# A minibinder interface on Maintenance of carboxysome distribution protein A

Target, from Halothiobacillus neapolitanus: MASNKAFTLAVANLKGGCGKTTISTNISAGLTQRGRVGLVDADPQGALKHWVDWGSKEADAQVPVLYSDHTDPVQNLKLAQPNHDFVVVDCPPSLDMAITCQLMIECDFILIPVLPSPLDLWASTQTIEMIESARKTNPKLKAALVLNQTEPRSAMTRAMQTTIERLGVPVLTTSVRRRAVYRNAVVEGVSVFQLGARGRSAADEINQILNEVIPS

Starting minibinder, 72 residues: GAQPYINMAKEVIEKFKKAKNDDEYTDLFTEFMRIVLKYLKLNKDQDNTAPEAKFDELWQEIQRVDYEKLAQ

This is the structural model for those sequences.
Amino acid sequence: MASNKAFTLAVANLKGGCGKTTISTNISAGLTQRGRVGLVDADPQGALKHWVDWGSKEADAQVPVLYSDHTDPVQNLKLAQPNHDFVVVDCPPSLDMAITCQLMIECDFILIPVLPSPLDLWASTQTIEMIESARKTNPKLKAALVLNQTEPRSAMTRAMQTTIERLGVPVLTTSVRRRAVYRNAVVEGVSVFQLGARGRSAADEINQILNEVIPS
Amino acid sequence: GAQPYINMAKEVIEKFKKAKNDDEYTDLFTEFMRIVLKYLKLNKDQDNTAPEAKFDELWQEIQRVDYEKLAQ
Repeated sequence: MASNKAFTLAVANLKGGCGKTTISTNISAGLTQRGRVGLVDADPQGALKHWVDWGSKEADAQVPVLYSDHTDPVQNLKLAQPNHDFVVVDCPPSLDMAITCQLMIECDFILIPVLPSPLDLWASTQTIEMIESARKTNPKLKAALVLNQTEPRSAMTRAMQTTIERLGVPVLTTSVRRRAVYRNAVVEGVSVFQLGARGRSAADEINQILNEVIPS
Repeated sequence: GAQPYINMAKEVIEKFKKAKNDDEYTDLFTEFMRIVLKYLKLNKDQDNTAPEAKFDELWQEIQRVDYEKLAQ
């Protein structure tokens, strides 16, 4: 049994349109400040490599290594884990549920992006149920919702967080705010960490999320 | 049926019109979310297309309240 396996974080929601790939990309970039990062694109369509250009902006910058060569994302994950300190898995909503569960069994943490509405929260219940099934095999698996595309200082965001806590599902204190810079970074093929001053507030936000997720 | 839950959600919207501060808005958003989630949990095996559309319509109405300007 491997004792030096990468800390493995999946970004997953079985509902599309929740901002999963934007979060996966920026989480991966933020983790490069802490160690070597593998990024597994579990989308059978494999589109992630067409949207990102990890080019370095600084001499000490590192970039995630993309794993998308195998059609079996579990194989890509097991290939990445011994070669990195962190592995991020981008789980698309179209992925077969049995394969998604197999990926979750190999993870330390599942981050679930959710838009701040009651219908979007309800739609994420399949993801929550799958995590509970995976915990039968991987009882140390942790998970939390992260609210995405929030407005600053919003009573709606606080109400959403309170509701999630009352349901017994962990939610991060930090949310991902609705910001043009997240979309601009994707269009430019980079992360918010590569945009200097333009990306600073977004990068700080991603670092706060990482502080909540990564054990110290 | 969905109608009692839709009626309860509409009553919450009327209270939003009278809300005076951030804590009251937060409590009312929480109540609205609880109503919708309770209905959907109890009816998860049903075709909920029509009630979901109604709840989304009501949720959009709440979002149009200019709360963010009041918090400044």

The site joined two stretches of the target. One ran from a loop at P116 and S117 into a helix bearing the hydrophobic P118, L119, L121 and W122. The other ran from R153 to L167, with nonpolar A155, M156, A159 and M160 among the polar R158, T162, T163 and R166. Residues numbered above 100 always belong to the target.

In the starting binder, helix 2 made most of the contacts. D22 formed a salt bridge with target R158, T26 and F29 lay near A159, and M33 reached both stretches. F32 and V36 met P118, while L37, L40, K41 and the loop residue K44 gathered around W122. From helix 3, E52 and D56 touched L119, and W59 spanned S117, P118 and M156.

All structures and effects on binding described here were computed, not measured. Each design was made from the working design, the best one up to that point, and compared with it.

## Helix 2 and the surface around P118

M33G with E52I left predicted binding about the same, and neither mutation was kept. Binder M33 had rested against target P118, A159, M160 and T163, whereas glycine only grazed P118 and W122. I52 made marginal contact with target K15 and L119. The binder shifted, drawing L37 and L40 off W122 and bringing F16 to M156 and Y25 to A155, which may have offset the missing side chain.

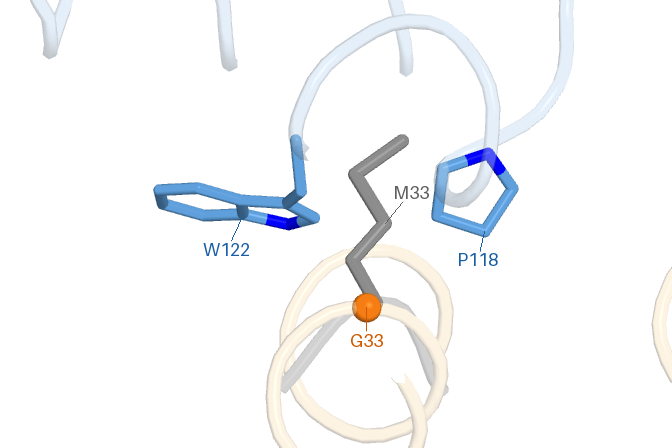
M33G near target P118 and W122, with the old binder laid onto the new pose, the old side chain gray, the new one orange and target residues blue. Here and below, any dashes link polar atoms that lie close in one sampled model; the text follows the consensus of the predictions, so the two can differ.

T26A and Y67D together were predicted to weaken binding and were dropped. Threonine had touched target R158 and A159, but alanine reached only A159. Binder position 67 had no steady contact in either form, so the loss at R158 seemed the likelier cause.

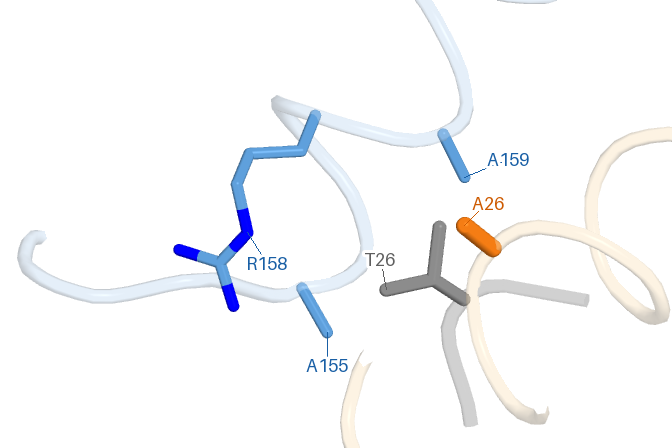
T26A beside target A155, R158 and A159.

The design with F32I and E68Y was strongly disfavored by the calculation. The binder could no longer be placed reliably on the target, leaving no new contacts to interpret. F32 had lain against target P118 while E68 had no stable partner. The ring may have supported the interface or the binder's fold, although the two mutations were not tested apart.

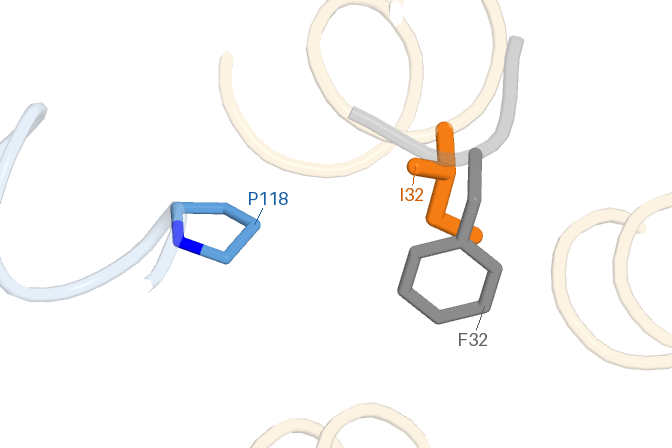
F32I and target P118.

K41L plus W59F underperformed in silico, so the starting sequence remained the working design. Leucine still met target W122. The smaller ring at 59 kept S117 and P118 but exchanged M156 for P116 and M160, and binder D56 left L119. With contacts also gained elsewhere, no single cause stood out.

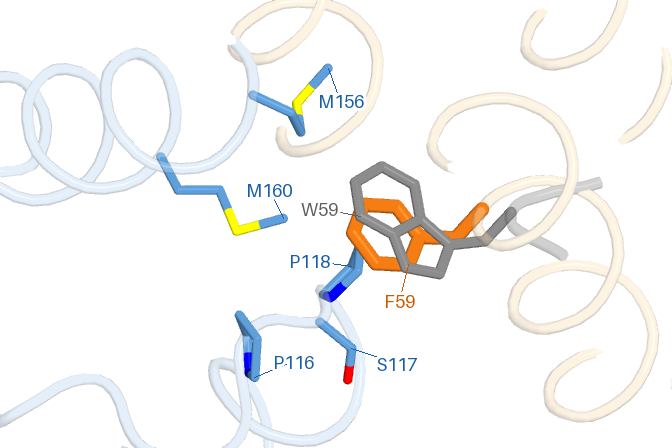
W59F among target P116, S117, P118, M156 and M160.

T26E with M33I was predicted to boost binding greatly and became the working design. Glutamate kept threonine's contacts with target R158 and A159 and added a salt bridge to the arginine. Isoleucine touched the same residues as methionine, P118, A159, M160 and T163, but its less flexible side chain may have cost less to hold in place. Either mutation, or both, could have supplied the gain.

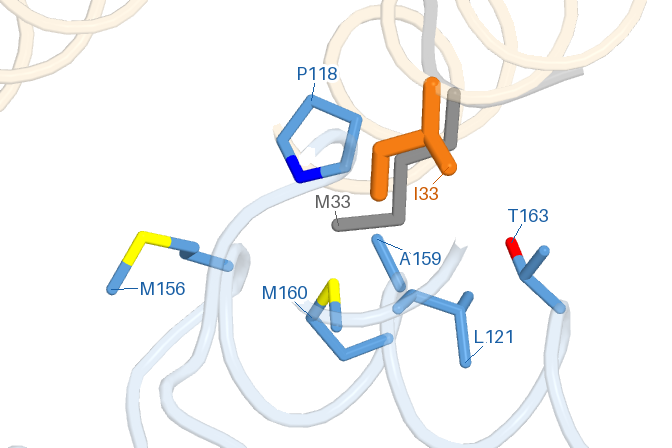
M33I with target P118, L121, M156, A159, M160 and T163.

## L119 and the face around A155

Combining E52I and D56L had little effect on expected affinity, and the pair was not retained. Both replaced binder acids near the hydrophobic target L119. L56 moved into closer contact while I52 drew away, so one contact appeared to substitute for the other.

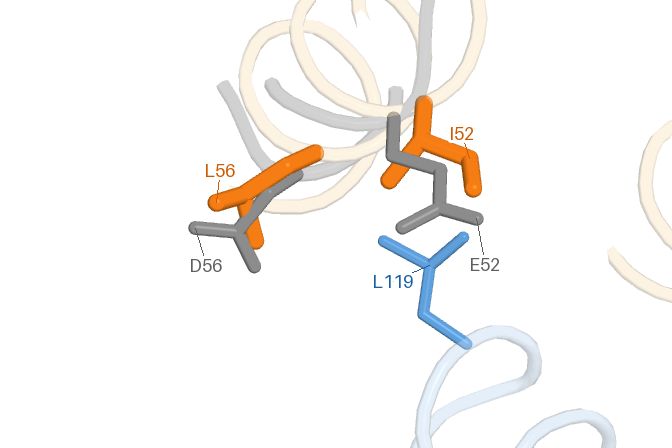
D56L and E52I near target L119.

E11D, F29M and D56A together matched the working design in silico without displacing it. M29 kept phenylalanine's contacts with target A155 and M156 and added A159. Binder position 11 stayed clear of the target, and 56 still only brushed L119. Gains elsewhere, including a hydrogen bond from E26 to T162, may have balanced losses such as the D22 salt bridge.

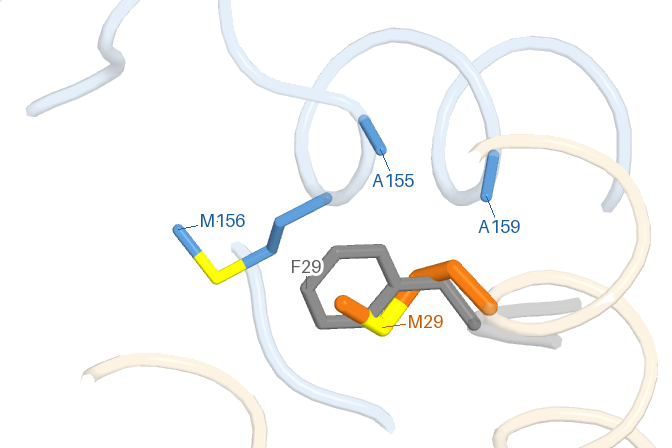
F29M against target A155, M156 and A159.

E26V with F29M was expected to reduce affinity slightly and was set aside. Valine lay against target A155 and R158 but could not pair with the arginine's charge, and binder D22 also lost its bridge. Since F29M had just been tolerated in other company, removal of the acid was the more plausible cost.

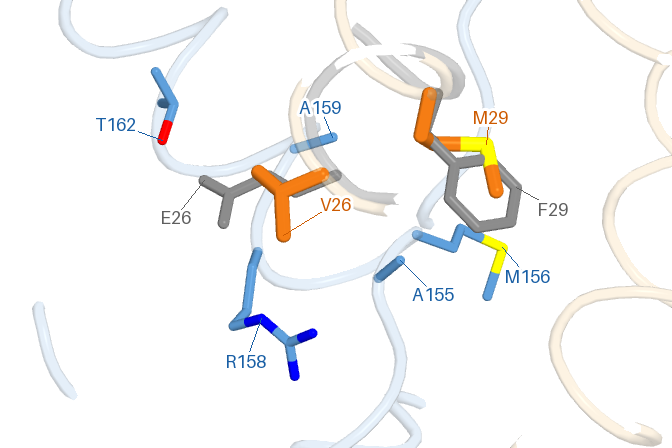
E26V and F29M with target A155, M156, R158, A159 and T162.

## W122 and the rim of the site

The calculation slightly favored K41Y with Y67D, and both were carried forward. Tyrosine, like lysine, lay against target W122, where an aromatic ring may have suited the flat indole better. Binder position 67 still made no steady contact, and the D22 salt bridge to R158 was lost.

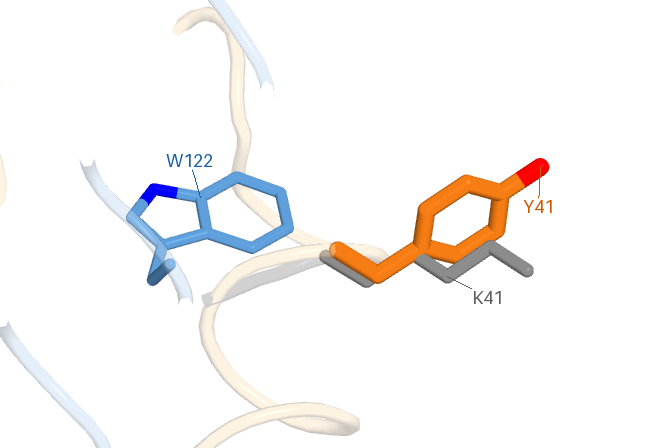
K41Y beside target W122.

R34M, D56A and D66Y were predicted to strengthen binding slightly, and all three entered the working design. Binder R34 had sat near the like charge of target R166; methionine removed that pairing and lightly touched T163. Y66, replacing an aspartate with no stable partner, rested on A155 and hydrogen-bonded to its backbone. A56 loosened the contact with L119, and the D22 bridge returned. Relief of repulsion and the new tyrosine contact were both plausible contributors.

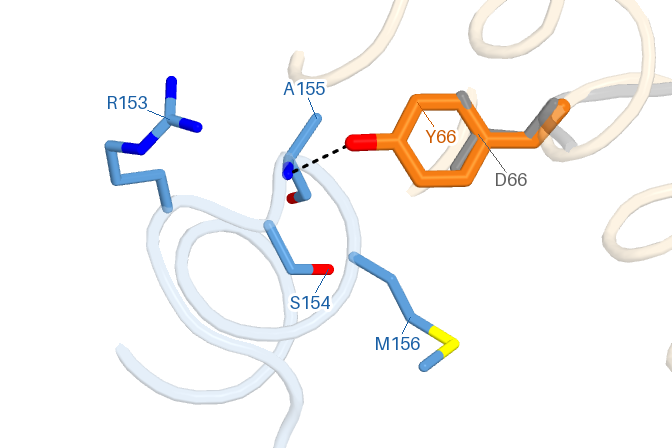
D66Y with target R153, S154, A155 and M156.

## The hydrophobic center between P118 and M160

Q3E with I33M was predicted to diminish binding and was not kept. Binder position 3 had no lasting target contact, and methionine met the same P118, A159, M160 and T163 as isoleucine. The D22 bridge disappeared, but it had also done so in designs that fared no worse. A subtler difference in fit at 33 was therefore a possible cause.

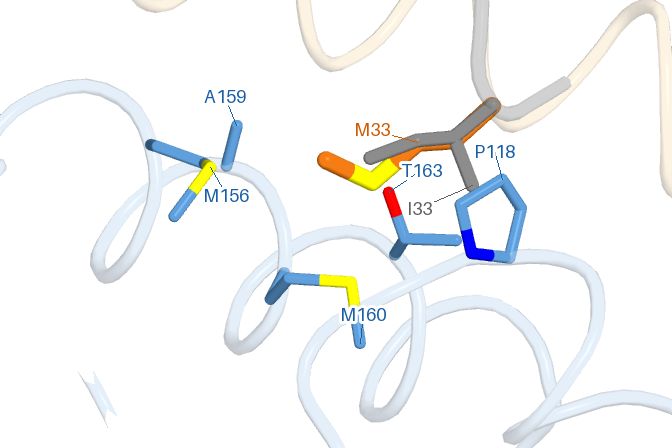
I33M among target P118, M156, A159, M160 and T163.

F29L with I33L made no appreciable difference in silico, and the working design stood. L33 preserved isoleucine's contacts, while L29 held target M156 but let go of A155. Leucine appeared to offer enough nonpolar surface at both positions, perhaps helped by binder L37 reaching L121.

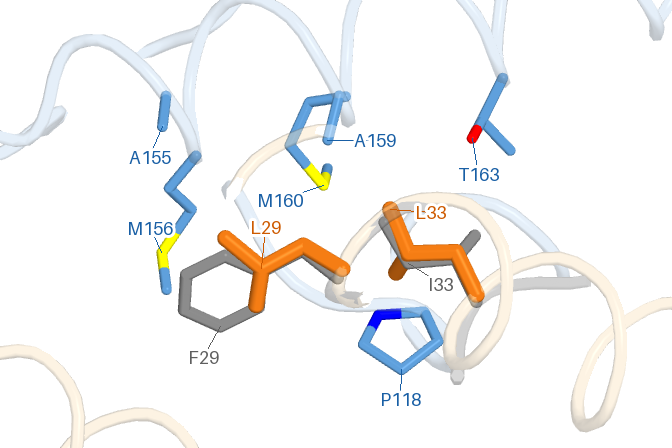
I33L and F29L with target P118, A155, M156, A159, M160 and T163.

Y41V and W59S were expected to reduce affinity and were discarded. Valine remained against target W122, but serine only skimmed P118 where tryptophan had covered S117, P118 and M156. Losing that broad surface was a likely cost, though the ring at binder position 41 was removed at the same time.

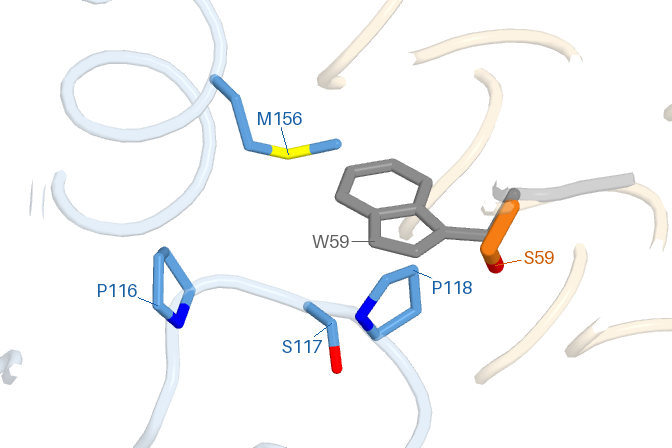
W59S near target P116, S117, P118 and M156.

The pairing of F16L with I33M underperformed in silico and was also discarded. Binder position 16 had no steady target contact, and 33 kept its partners. However, F29 left target A155, Y66 lost its backbone hydrogen bond and D22 its bridge. This second setback with methionine supported a preference for isoleucine, although F16L could have affected the binder's own core.

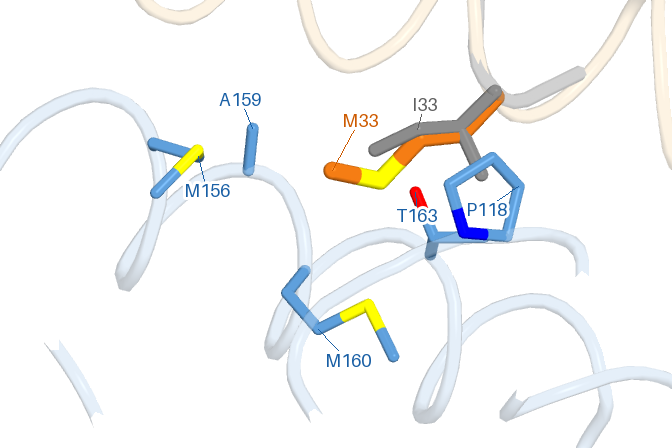
I33M shown with target P118, M156, A159, M160 and T163.

## Around R158 and L119

Predicted binding held level with E26Q and I33F, which were not adopted. Glutamine exchanged the salt bridge for hydrogen bonds to target R158 and T162. Phenylalanine kept isoleucine's contacts and added S117. The center thus seemed to have room for a ring, and these gains may have covered the loss of both bridges to R158.

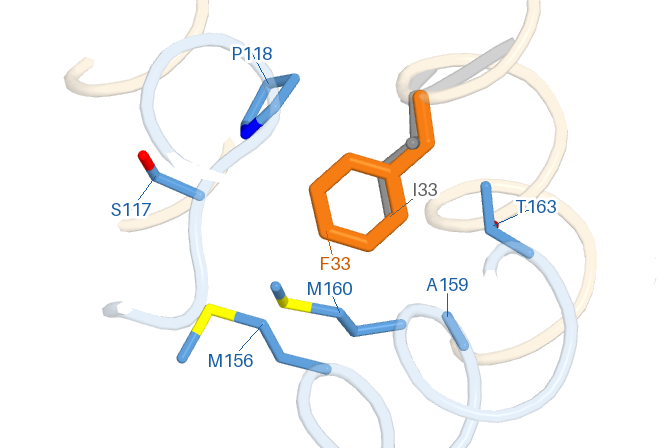
I33F among target S117, P118, M156, A159, M160 and T163.

E26Q, V36M and A56S together were disfavored by the calculation and dropped. Q26 made the same hydrogen bonds as before, and both bridges were again absent. M36 extended from target P118 to L119, which S56 only brushed. The longer side chain at 36 or the polar serine may have fitted poorly, or glutamine may have needed F33 to compensate; the contacts did not settle this.

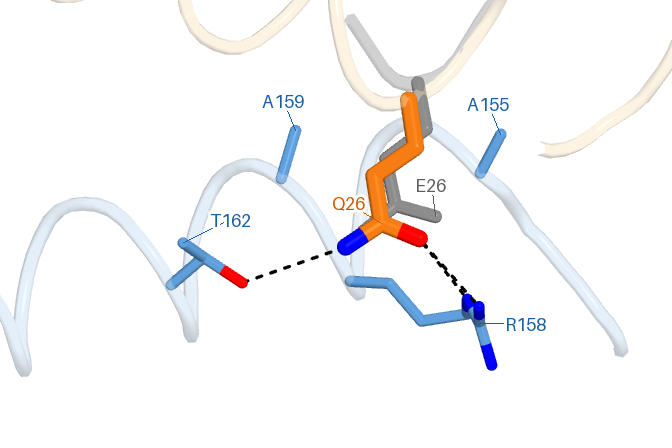
E26Q beside target A155, R158, A159 and T162.

Y25W with E52F left expected affinity essentially unchanged, and neither was kept. Binder position 25 remained at the fringe of target A155, and phenylalanine lay against L119 as glutamate had. Neither larger side chain found a new partner.

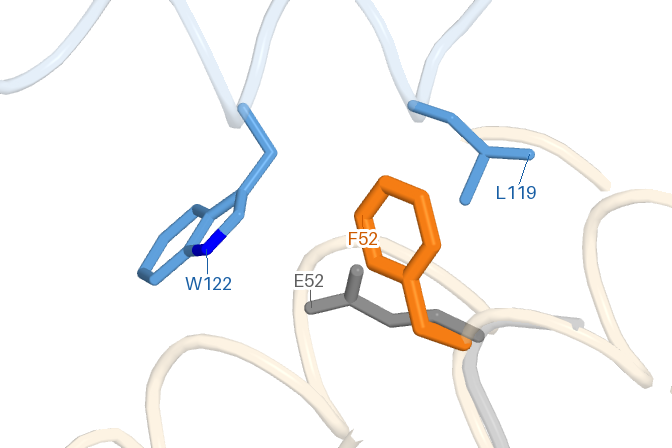
E52F near target L119 and W122.

E26Y and W59F performed on a par with the working design in silico and were not taken up. Tyrosine lost the salt bridge but lay along target R158, A159 and T162, hydrogen-bonding to the threonine. F59 retained S117, P118 and M156. Keeping M156 might explain why it fared better here than alongside K41L, though the surrounding sequence also differed.

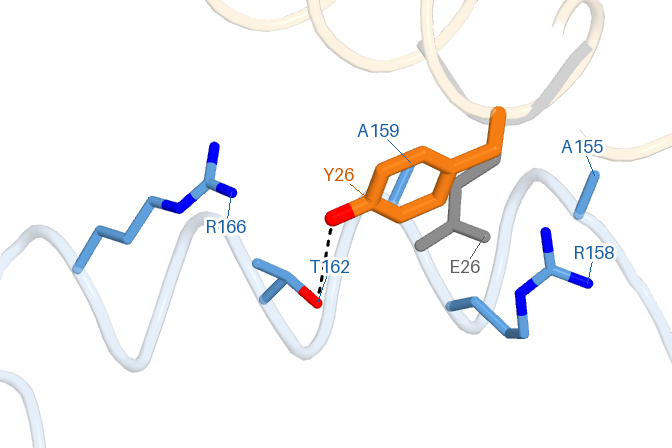
E26Y with target A155, R158, A159, T162 and R166.

## The interface as a whole

The best design carried T26E, M33I, R34M, K41Y, D56A, D66Y and Y67D. It far outperformed the starting binder in silico, and its interface was predicted with confidence.

Final sequence: GAQPYINMAKEVIEKFKKAKNDDEYEDLFTEFIMIVLKYLYLNKDQDNTAPEAKFAELWQEIQRVYDEKLAQ

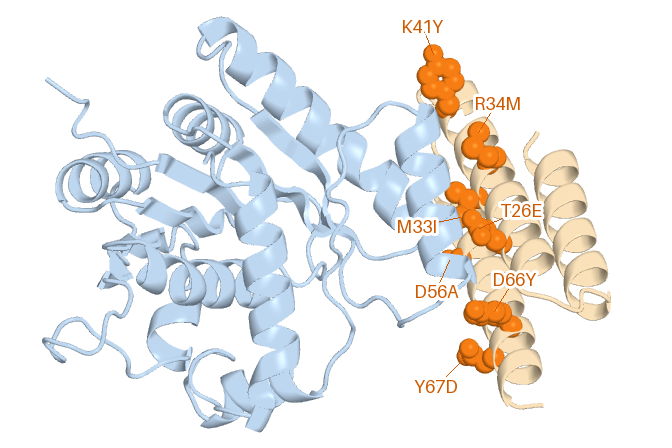
The whole final complex, with the target pale blue, the binder pale orange and side chains that differ from the start as orange spheres.

The predictions favored a hydrophobic center with polar partners for target R158. At binder position 33, between target P118 and M160, they supported isoleucine, and designs with leucine or phenylalanine kept pace. At 26 they supported glutamate, joining D22 at R158, while glutamine or tyrosine, both able to hydrogen-bond, could stand in within some combinations. Position 29 accepted several sizeable nonpolar side chains against M156, and 59 was best left aromatic across S117, P118 and M156.

At the rim, the slight predicted gains came in designs that placed Y41 with L37, L40 and K44 around target W122, or that combined Y66 at A155 with an uncharged residue at 34 near R166. Extra hydrophobic bulk at 52 or 56 brought no evident benefit against L119.

The calculations argued against alanine or valine at 26, a return to methionine at 33, and stripping the rings from 41 and 59 together. They also suggested caution in replacing V36 and especially F32, both near target P118. Each of these warnings rests on mutations made in combination.